Engineer: The target is an AB hydrolase-1 domain-containing protein.

Target sequence: MTFLLIPGAGGSAWYWHRVVALLEQHGERAVAVDLPADDDDADLITYADIASTAVLDADGPLTVVGQSMGALTAPIVAERLPTAALVLLNPMVPRPGESPGQWWATTGQQAAQVAYFREIGLGREEFDFVEDFFHDVPAEVRAEAEKHPEPEQSETPFAGPWPLPDWPDVPTRVLAGREDRLFPLEFQRRVTRERLGLEVEVIPGGHLAALSHPDEVATRLLRAE

Starting minibinder: SEGLTPEEKEEERVKRMGENLRWIFASMGKYFIEAIKNADSEEEKEKLLEKFEKRVEGVLDAAEKKSPSFKEERKKIEESEEFQELMEKVRNA

Co-folded model of the target and the binder:
Amino acid sequence: MTFLLIPGAGGSAWYWHRVVALLEQHGERAVAVDLPADDDDADLITYADIASTAVLDADGPLTVVGQSMGALTAPIVAERLPTAALVLLNPMVPRPGESPGQWWATTGQQAAQVAYFREIGLGREEFDFVEDFFHDVPAEVRAEAEKHPEPEQSETPFAGPWPLPDWPDVPTRVLAGREDRLFPLEFQRRVTRERLGLEVEVIPGGHLAALSHPDEVATRLLRAE
Amino acid sequence: SEGLTPEEKEEERVKRMGENLRWIFASMGKYFIEAIKNADSEEEKEKLLEKFEKRVEGVLDAAEKKSPSFKEERKKIEESEEFQELMEKVRNA
Repeated sequence: MTFLLIPGAGGSAWYWHRVVALLEQHGERAVAVDLPADDDDADLITYADIASTAVLDADGPLTVVGQSMGALTAPIVAERLPTAALVLLNPMVPRPGESPGQWWATTGQQAAQVAYFREIGLGREEFDFVEDFFHDVPAEVRAEAEKHPEPEQSETPFAGPWPLPDWPDVPTRVLAGREDRLFPLEFQRRVTRERLGLEVEVIPGGHLAALSHPDEVATRLLRAE
Repeated sequence: SEGLTPEEKEEERVKRMGENLRWIFASMGKYFIEAIKNADSEEEKEKLLEKFEKRVEGVLDAAEKKSPSFKEERKKIEESEEFQELMEKVRNA
């Protein structure tokens, strides 16, 4: 089985490195891709071109995995290449014709995030890119991440309508981090039900669960169901 | 697996790349045909066609750069009736 692992904003394959190691330990091929996040000429089709090209030599069907905004790209790859499964981790679940820029408003993400912060007693409403992404990531992993500054994510992939007319005809699973502060669990449940007709699989961890709980993520990816 | 030589394994890999590229180009063509049909002007249609052609070339260039042995398979793809029909369909969308 070949796993294609697509990162979120910043586009760094490094995000997946702990999961890659575990998948390879189990005898699977894992390919994490670098995307040109700081290239203003690169849209979601360009991202899908790069990701698809990274696995052109795959022998058999793929498992295509997209984290966060990587879930905007993963279905496009699944439409292009023989794919046994789509797995979305803490995803932006798209809708045909909707731009990813509109997604934040149309899903009510900000209201859900603020409501969650109130529910857990965080004492603030504003999302902190350092604390709220990394709150459950081990200190040594967080320190290593700081040595790999990410390029600034361009707005280009967010501007036009999501390019597929329909969701691909591929078995799809959604993994939701129980403690995700950007996409709270109940928000992920609602959006996944509304847009895909699916129930999420709940895993431990926050938005960066592949860094904080790589064993759980790898186990779920290796499971046929 | 079957005791294939390194050369035979590379030939099979390159053939798989070509087969996967046919899938990618079909999907990309479908997307661009719809985009061109929905364009608001002849200028926008021309820009979309140029974008499609550049992306096809870019994918082929990247595949060949990563696997120089793909050069002959690339030529077969570019000369194929299937590929030429796809390019024409997008051009005339």

Analyst: All structures and binding effects here are inferred by computation, not measured.

Engineer: What do the binder swaps Y31L and V59L do? Y31 rests against target I45 and P163, and V59 against target D49.

Analyst: Computed binding goes up sharply, making this the reference, the best design so far and the base for further swaps. L31 touches target L164, L59 stays against D49, and binder I24 loses target S52. The leucines may fit this surface better, but neither can be credited alone.

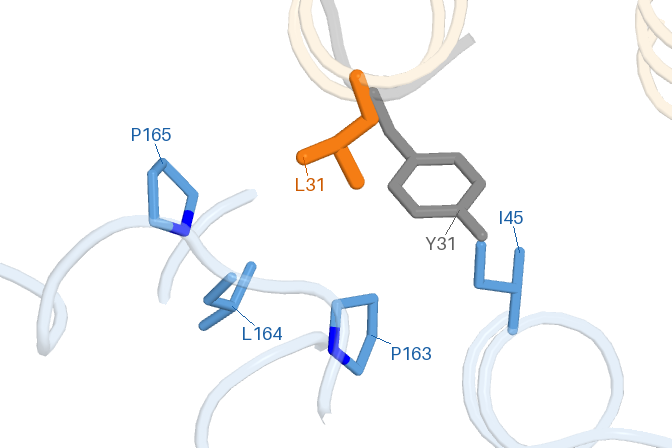
Y31L near target I45, P163, L164 and P165, with the old side chain gray, the new one orange and target residues blue. Throughout, dashed lines are the polar contacts of just the one model drawn; the text follows the consensus of the predictions, so the two can differ.

Engineer: What about R16K, S27Y and L31I? R16 hydrogen-bonds to the target backbone at D57 and A58, S27 touches target R80, and L31 meets target L164.

Analyst: The predicted effect is strongly negative, so the reference stands. K16 trades those hydrogen bonds for a salt bridge to target D59, Y27 adds target E79, and I31 has no stable contact. Binder K51 also loses its salt bridge to target D43. Keeping the charge at 16 may not replace arginine's hydrogen bonding.

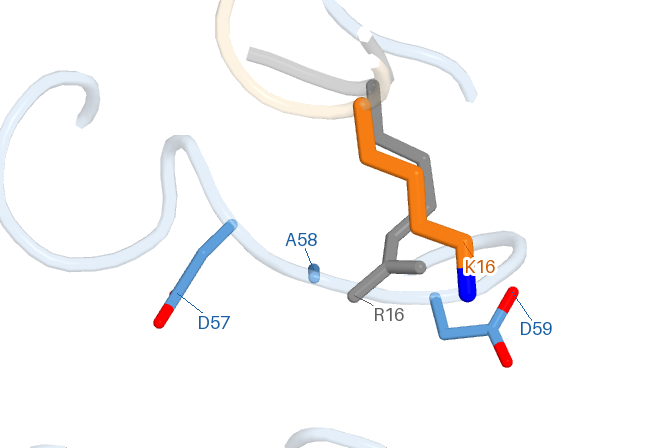
R16K beside target D57, A58 and D59.

Engineer: And N20I alone? N20 hydrogen-bonds to the backbone of target L56 and leans on target L81.

Analyst: Computed binding goes down steeply, and N20 stays. No reliable binding arrangement emerges. Isoleucine's side chain cannot hydrogen-bond, which suggests that the asparagine amide helps position the binder on this loop.

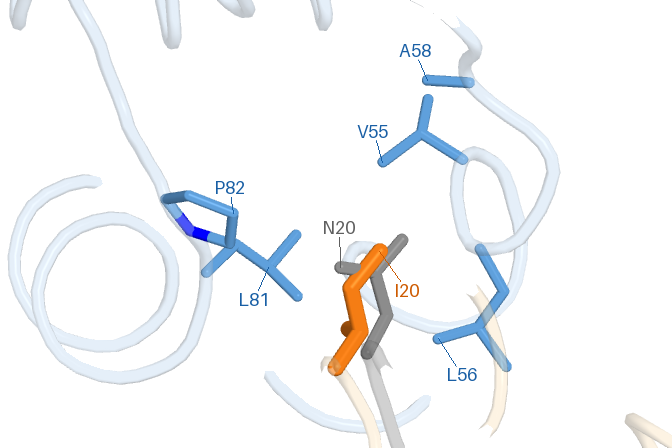
N20I with target L56, L81 and P82.

Engineer: Take I24V, M28L and A62G. I24 lies against target R80 and L81, M28 grazes target D49 and R80, and A62 just reaches target T53.

Analyst: The predicted effect is positive, and all three enter the reference. V24 keeps both partners, L28 grazes target I45 and R80, and G62 remains near T53. Binder S27 and R55 gain hydrogen bonds to target E79 and T46 respectively, and binder N20 settles against target L56. Less bulk may let the helices seat better, though the swaps' shares are unknown.

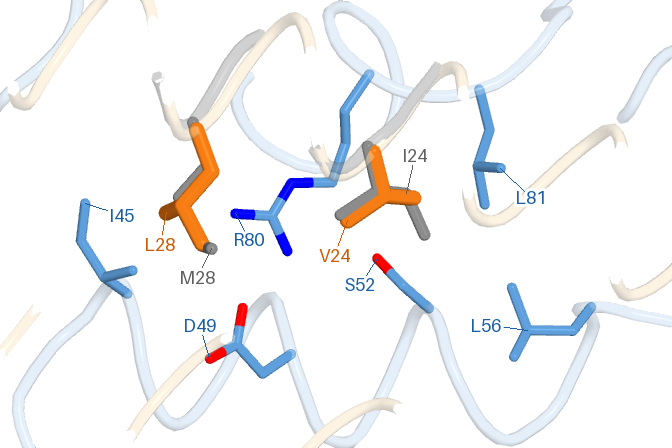
I24V and M28L among target I45, D49, R80 and L81.

Engineer: How do R16P, L21V and L28E fare? R16 bonds to the backbone of target D57, L21 sits against target L56, and L28 has those light contacts.

Analyst: Computed binding goes far down, leaving the reference unchanged. The binder cannot be placed with confidence. Proline lacks arginine's hydrogen-bond donors and may distort the first helix, but the other swaps could also contribute.

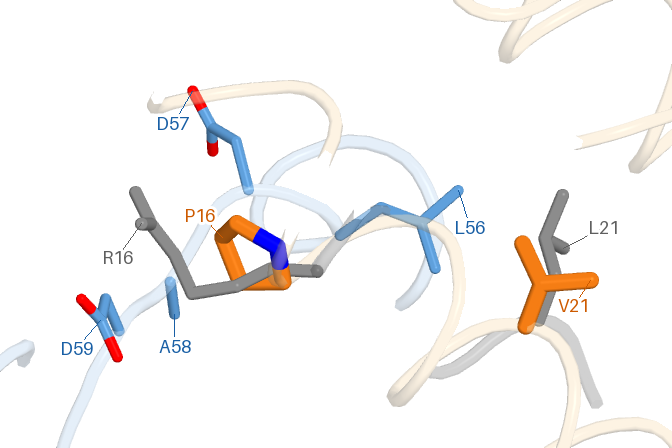
R16P and L21V along target L56 through D59.

Engineer: What happens with W23R, L31E and D61E? W23 touches target P82, L31 now only brushes target I45 and P163, and D61 has no lasting target contact.

Analyst: Their predicted effect is negative, and none is kept. R23 still meets P82, E31 brushes I45, and E61 stays out of contact, while binder S27 loses its bond to target E79. Placing charges beside nonpolar target residues may be the cost.

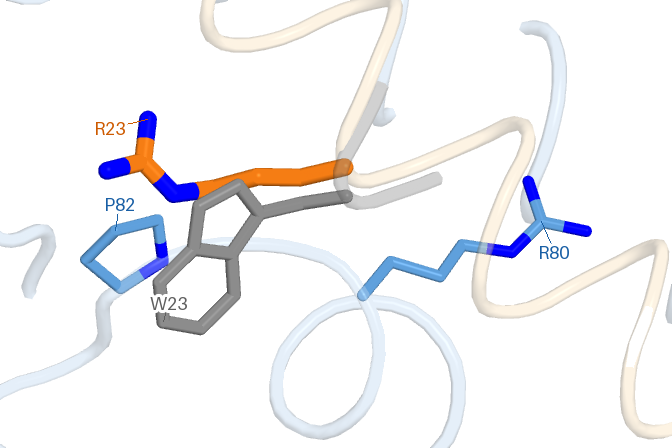
W23R beside target R80 and P82.

Engineer: Consider L21S and A63F. L21 contacts target L56, while A63 lightly touches target T53 and L56.

Analyst: This design has a strongly negative predicted effect and is set aside. The binder sits differently, with S21 disengaged and F63 against target R80, L81 and P82. Lost hydrophobic contact, a bulky ring in a small space, or both could drive the shift.

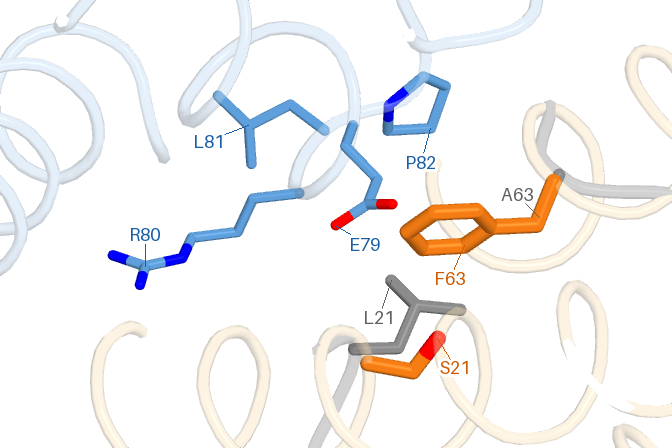
A63F and L21S with target E79 through P82, the old binder overlaid on the new pose.

Engineer: And W23Q, R55N and A63Y? W23 and A63 sit as described. R55 forms salt bridges with target D43 and D49, touches target I45 and hydrogen-bonds to target T46.

Analyst: Computed binding goes down a long way, so the reference holds. In a changed pose, Q23 and Y63 have no stable partners, and N55 bonds to the backbone of target R80. Both designs with a ring at 63 shift, hinting at crowding, although neither isolates that swap.

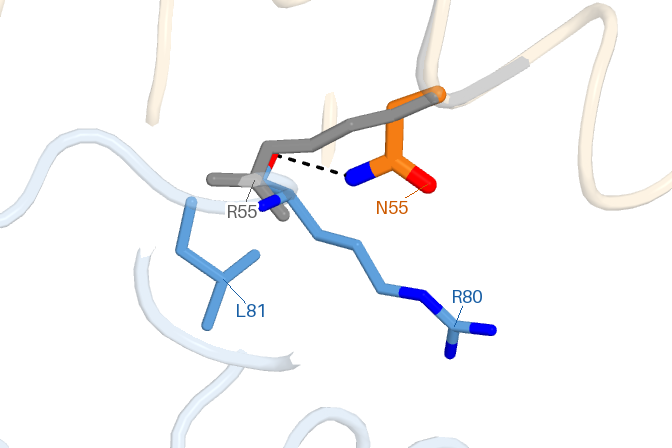
R55N near target R80 and L81, the old binder overlaid on the new pose.

Engineer: What does R55H do alone, given the same arginine contacts with target D43, I45, T46 and D49?

Analyst: Computed binding goes up, and H55 joins the reference. It lies against I45 and T46 and hydrogen-bonds to D49, while binder F32 gains contact with I45. A compact polar ring seems to suit this patch better than arginine, despite the lost salt bridges.

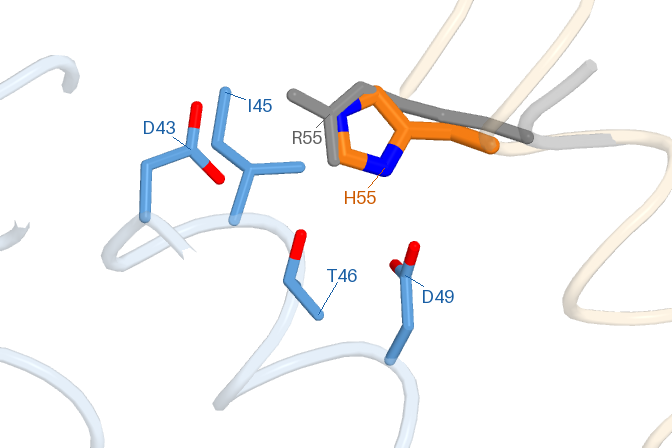
R55H among target D43, I45, T46 and D49.

Engineer: Suppose R16H, K51T and H55R come together. R16 holds the backbone of target D57, K51 grazes target D43, and H55 has the contacts just described.

Analyst: The predicted effect is large and negative, and nothing carries forward. There is no dependable pose. Restoring R55 undoes a favorable swap, and histidine at 16 may be too short to reach the target backbone.

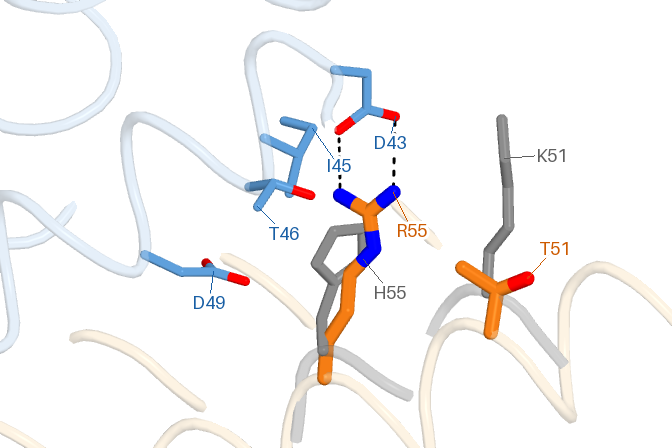
H55R and K51T with target D43, I45, T46 and D49.

Engineer: How about R16Y, L31F and H55F? R16 and H55 start with the same partners, and L31 skims target I45, P163 and P165.

Analyst: Computed binding goes down heavily, and the reference remains. The binder's placement is uncertain, so contacts cannot explain the result. The rings may crowd the interface, and F55 cannot hydrogen-bond to target D49.

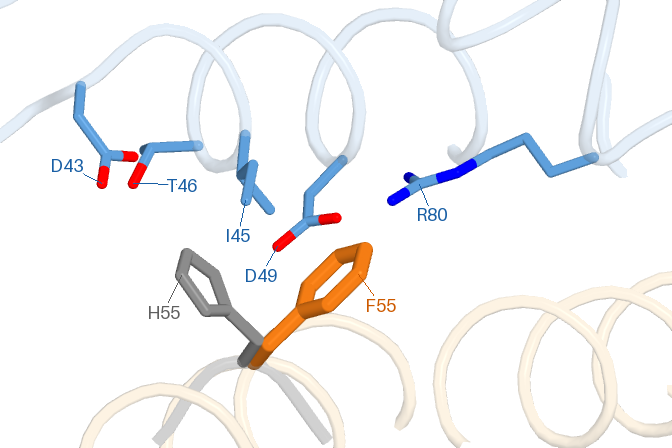
H55F near target I45, T46 and D49, the variant overlaid on the earlier design's pose.

Engineer: What of K51I by itself? K51 makes only glancing contact with target D43.

Analyst: Computed binding is essentially unchanged, and the reference keeps K51. I51 has no persistent target contact, so the lysine's charge probably adds little here.

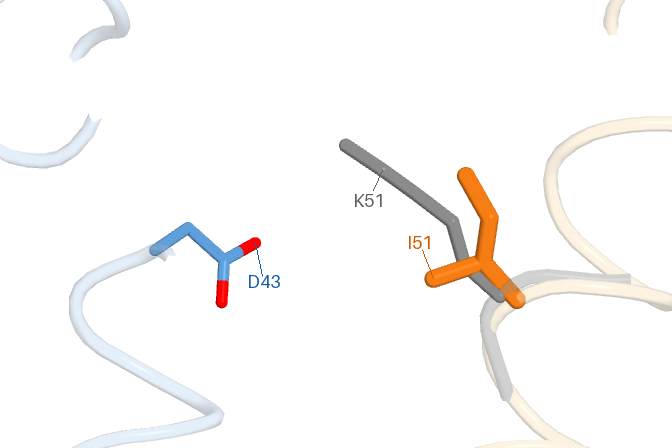
K51I with target D43.

Engineer: And R16P with A63S? R16 bonds to the backbone of target D57 and touches target D59, while A63 brushes target T53 and L56.

Analyst: The pair has a strongly negative predicted effect and is dropped. The binder adopts another pose, in which neither new residue holds a target contact. Proline is again a plausible cause, though serine's part cannot be separated.

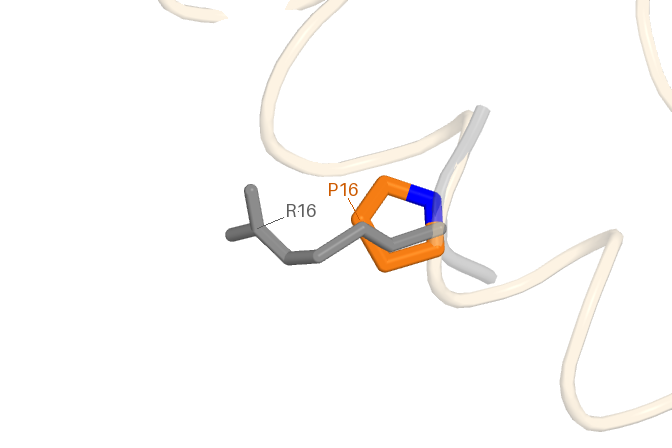
R16P with the old binder overlaid on the new pose and no target residue close enough to draw.

Engineer: What follows from N20V and H55F? N20 hydrogen-bonds to the backbone of target L56, and H55 to target D49.

Analyst: Computed binding goes down sharply, so both reference residues stay. No trustworthy pose appears. Each swap removes a hydrogen-bonding group, and the N20I result suggests that the change at 20 could be enough.

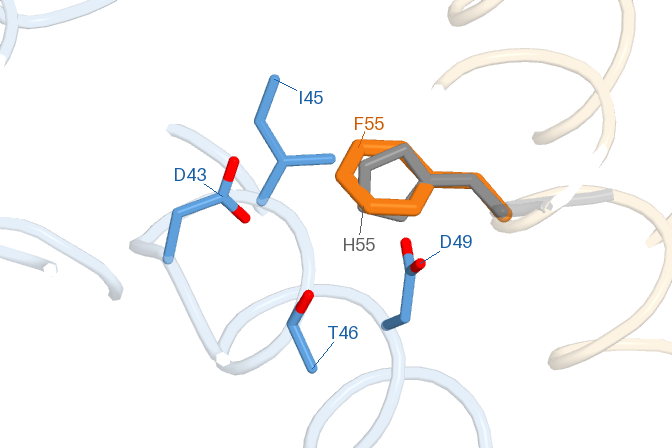
H55F beside target D43, I45, T46 and D49, the variant overlaid on the earlier design's pose.

Engineer: Take K51R and L59E. K51 just reaches target D43, and L59 rests on target D49.

Analyst: The predicted effect is strongly negative, and neither is retained. Yet R51 forms a salt bridge to D43, E59 gains a hydrogen bond to target T53 and a salt bridge to target R80, and binder L28 settles against R80. E59 also puts its negative charge beside D49. That repulsion, with the cost of shedding water, probably outweighs the gains.

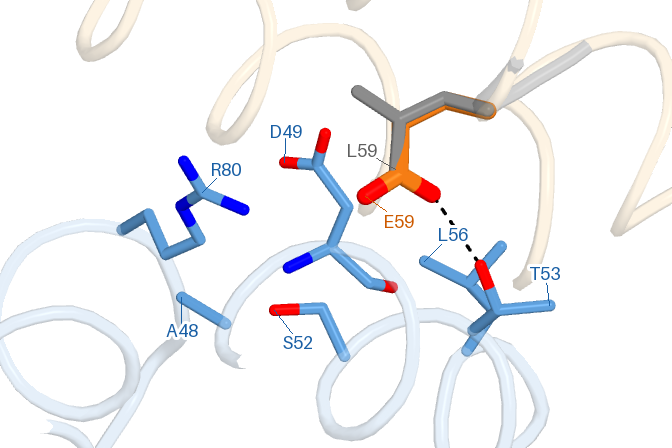
L59E among target D49, T53 and R80.

Engineer: And L21I, where the leucine sits against target L56?

Analyst: The predicted effect is about neutral, so L21 stays. I21 keeps that contact, suggesting that a hydrophobic side chain of equal size serves similarly.

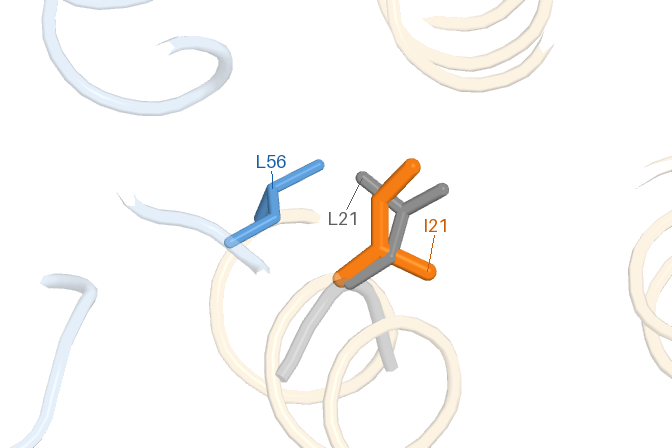
L21I beside target L56.

Engineer: Which design ranks best overall?

Analyst: The one carrying I24V, M28L, Y31L, R55H, V59L and A62G. Its computed binding is far above the start's, and its interface is confidently predicted.

Final sequence: SEGLTPEEKEEERVKRMGENLRWVFASLGKLFIEAIKNADSEEEKEKLLEKFEKHVEGLLDGAEKKSPSFKEERKKIEESEEFQELMEKVRNA

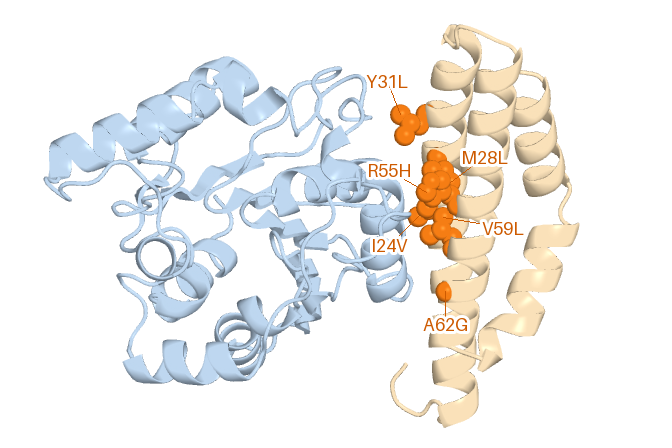
The whole final complex, with the target pale blue, the binder pale orange and side chains that differ from the start as orange spheres.

Engineer: So what does this target want from a binder?

Analyst: On the binder's first helix, the predictions favor R16 and N20 for hydrogen bonds to the backbone of the target's L56–D57 loop. The evidence is clearest for N20, since R16 never changes alone. They also favor leucine or isoleucine at 21 against target L56. In the best design, binder R13 pairs with target D57, M17 covers the same loop, V24 and S27 meet target R80, and F32 meets target I45.

On the second helix, they favor histidine at 55, combining contact with target I45 and T46 and a bond to D49, and uncharged leucine at 59. Binder K66 also touches target A54. Leucines at binder 28 and 31 and small residues at 62 and 63 are supported only by grouped swaps, while position 51 tolerates isoleucine.

The predictions argue against nonpolar branched residues at binder 20 and, less directly, against proline at 16, an acid at 59 and large rings at 63. Extra salt bridges alone do not ensure better computed binding.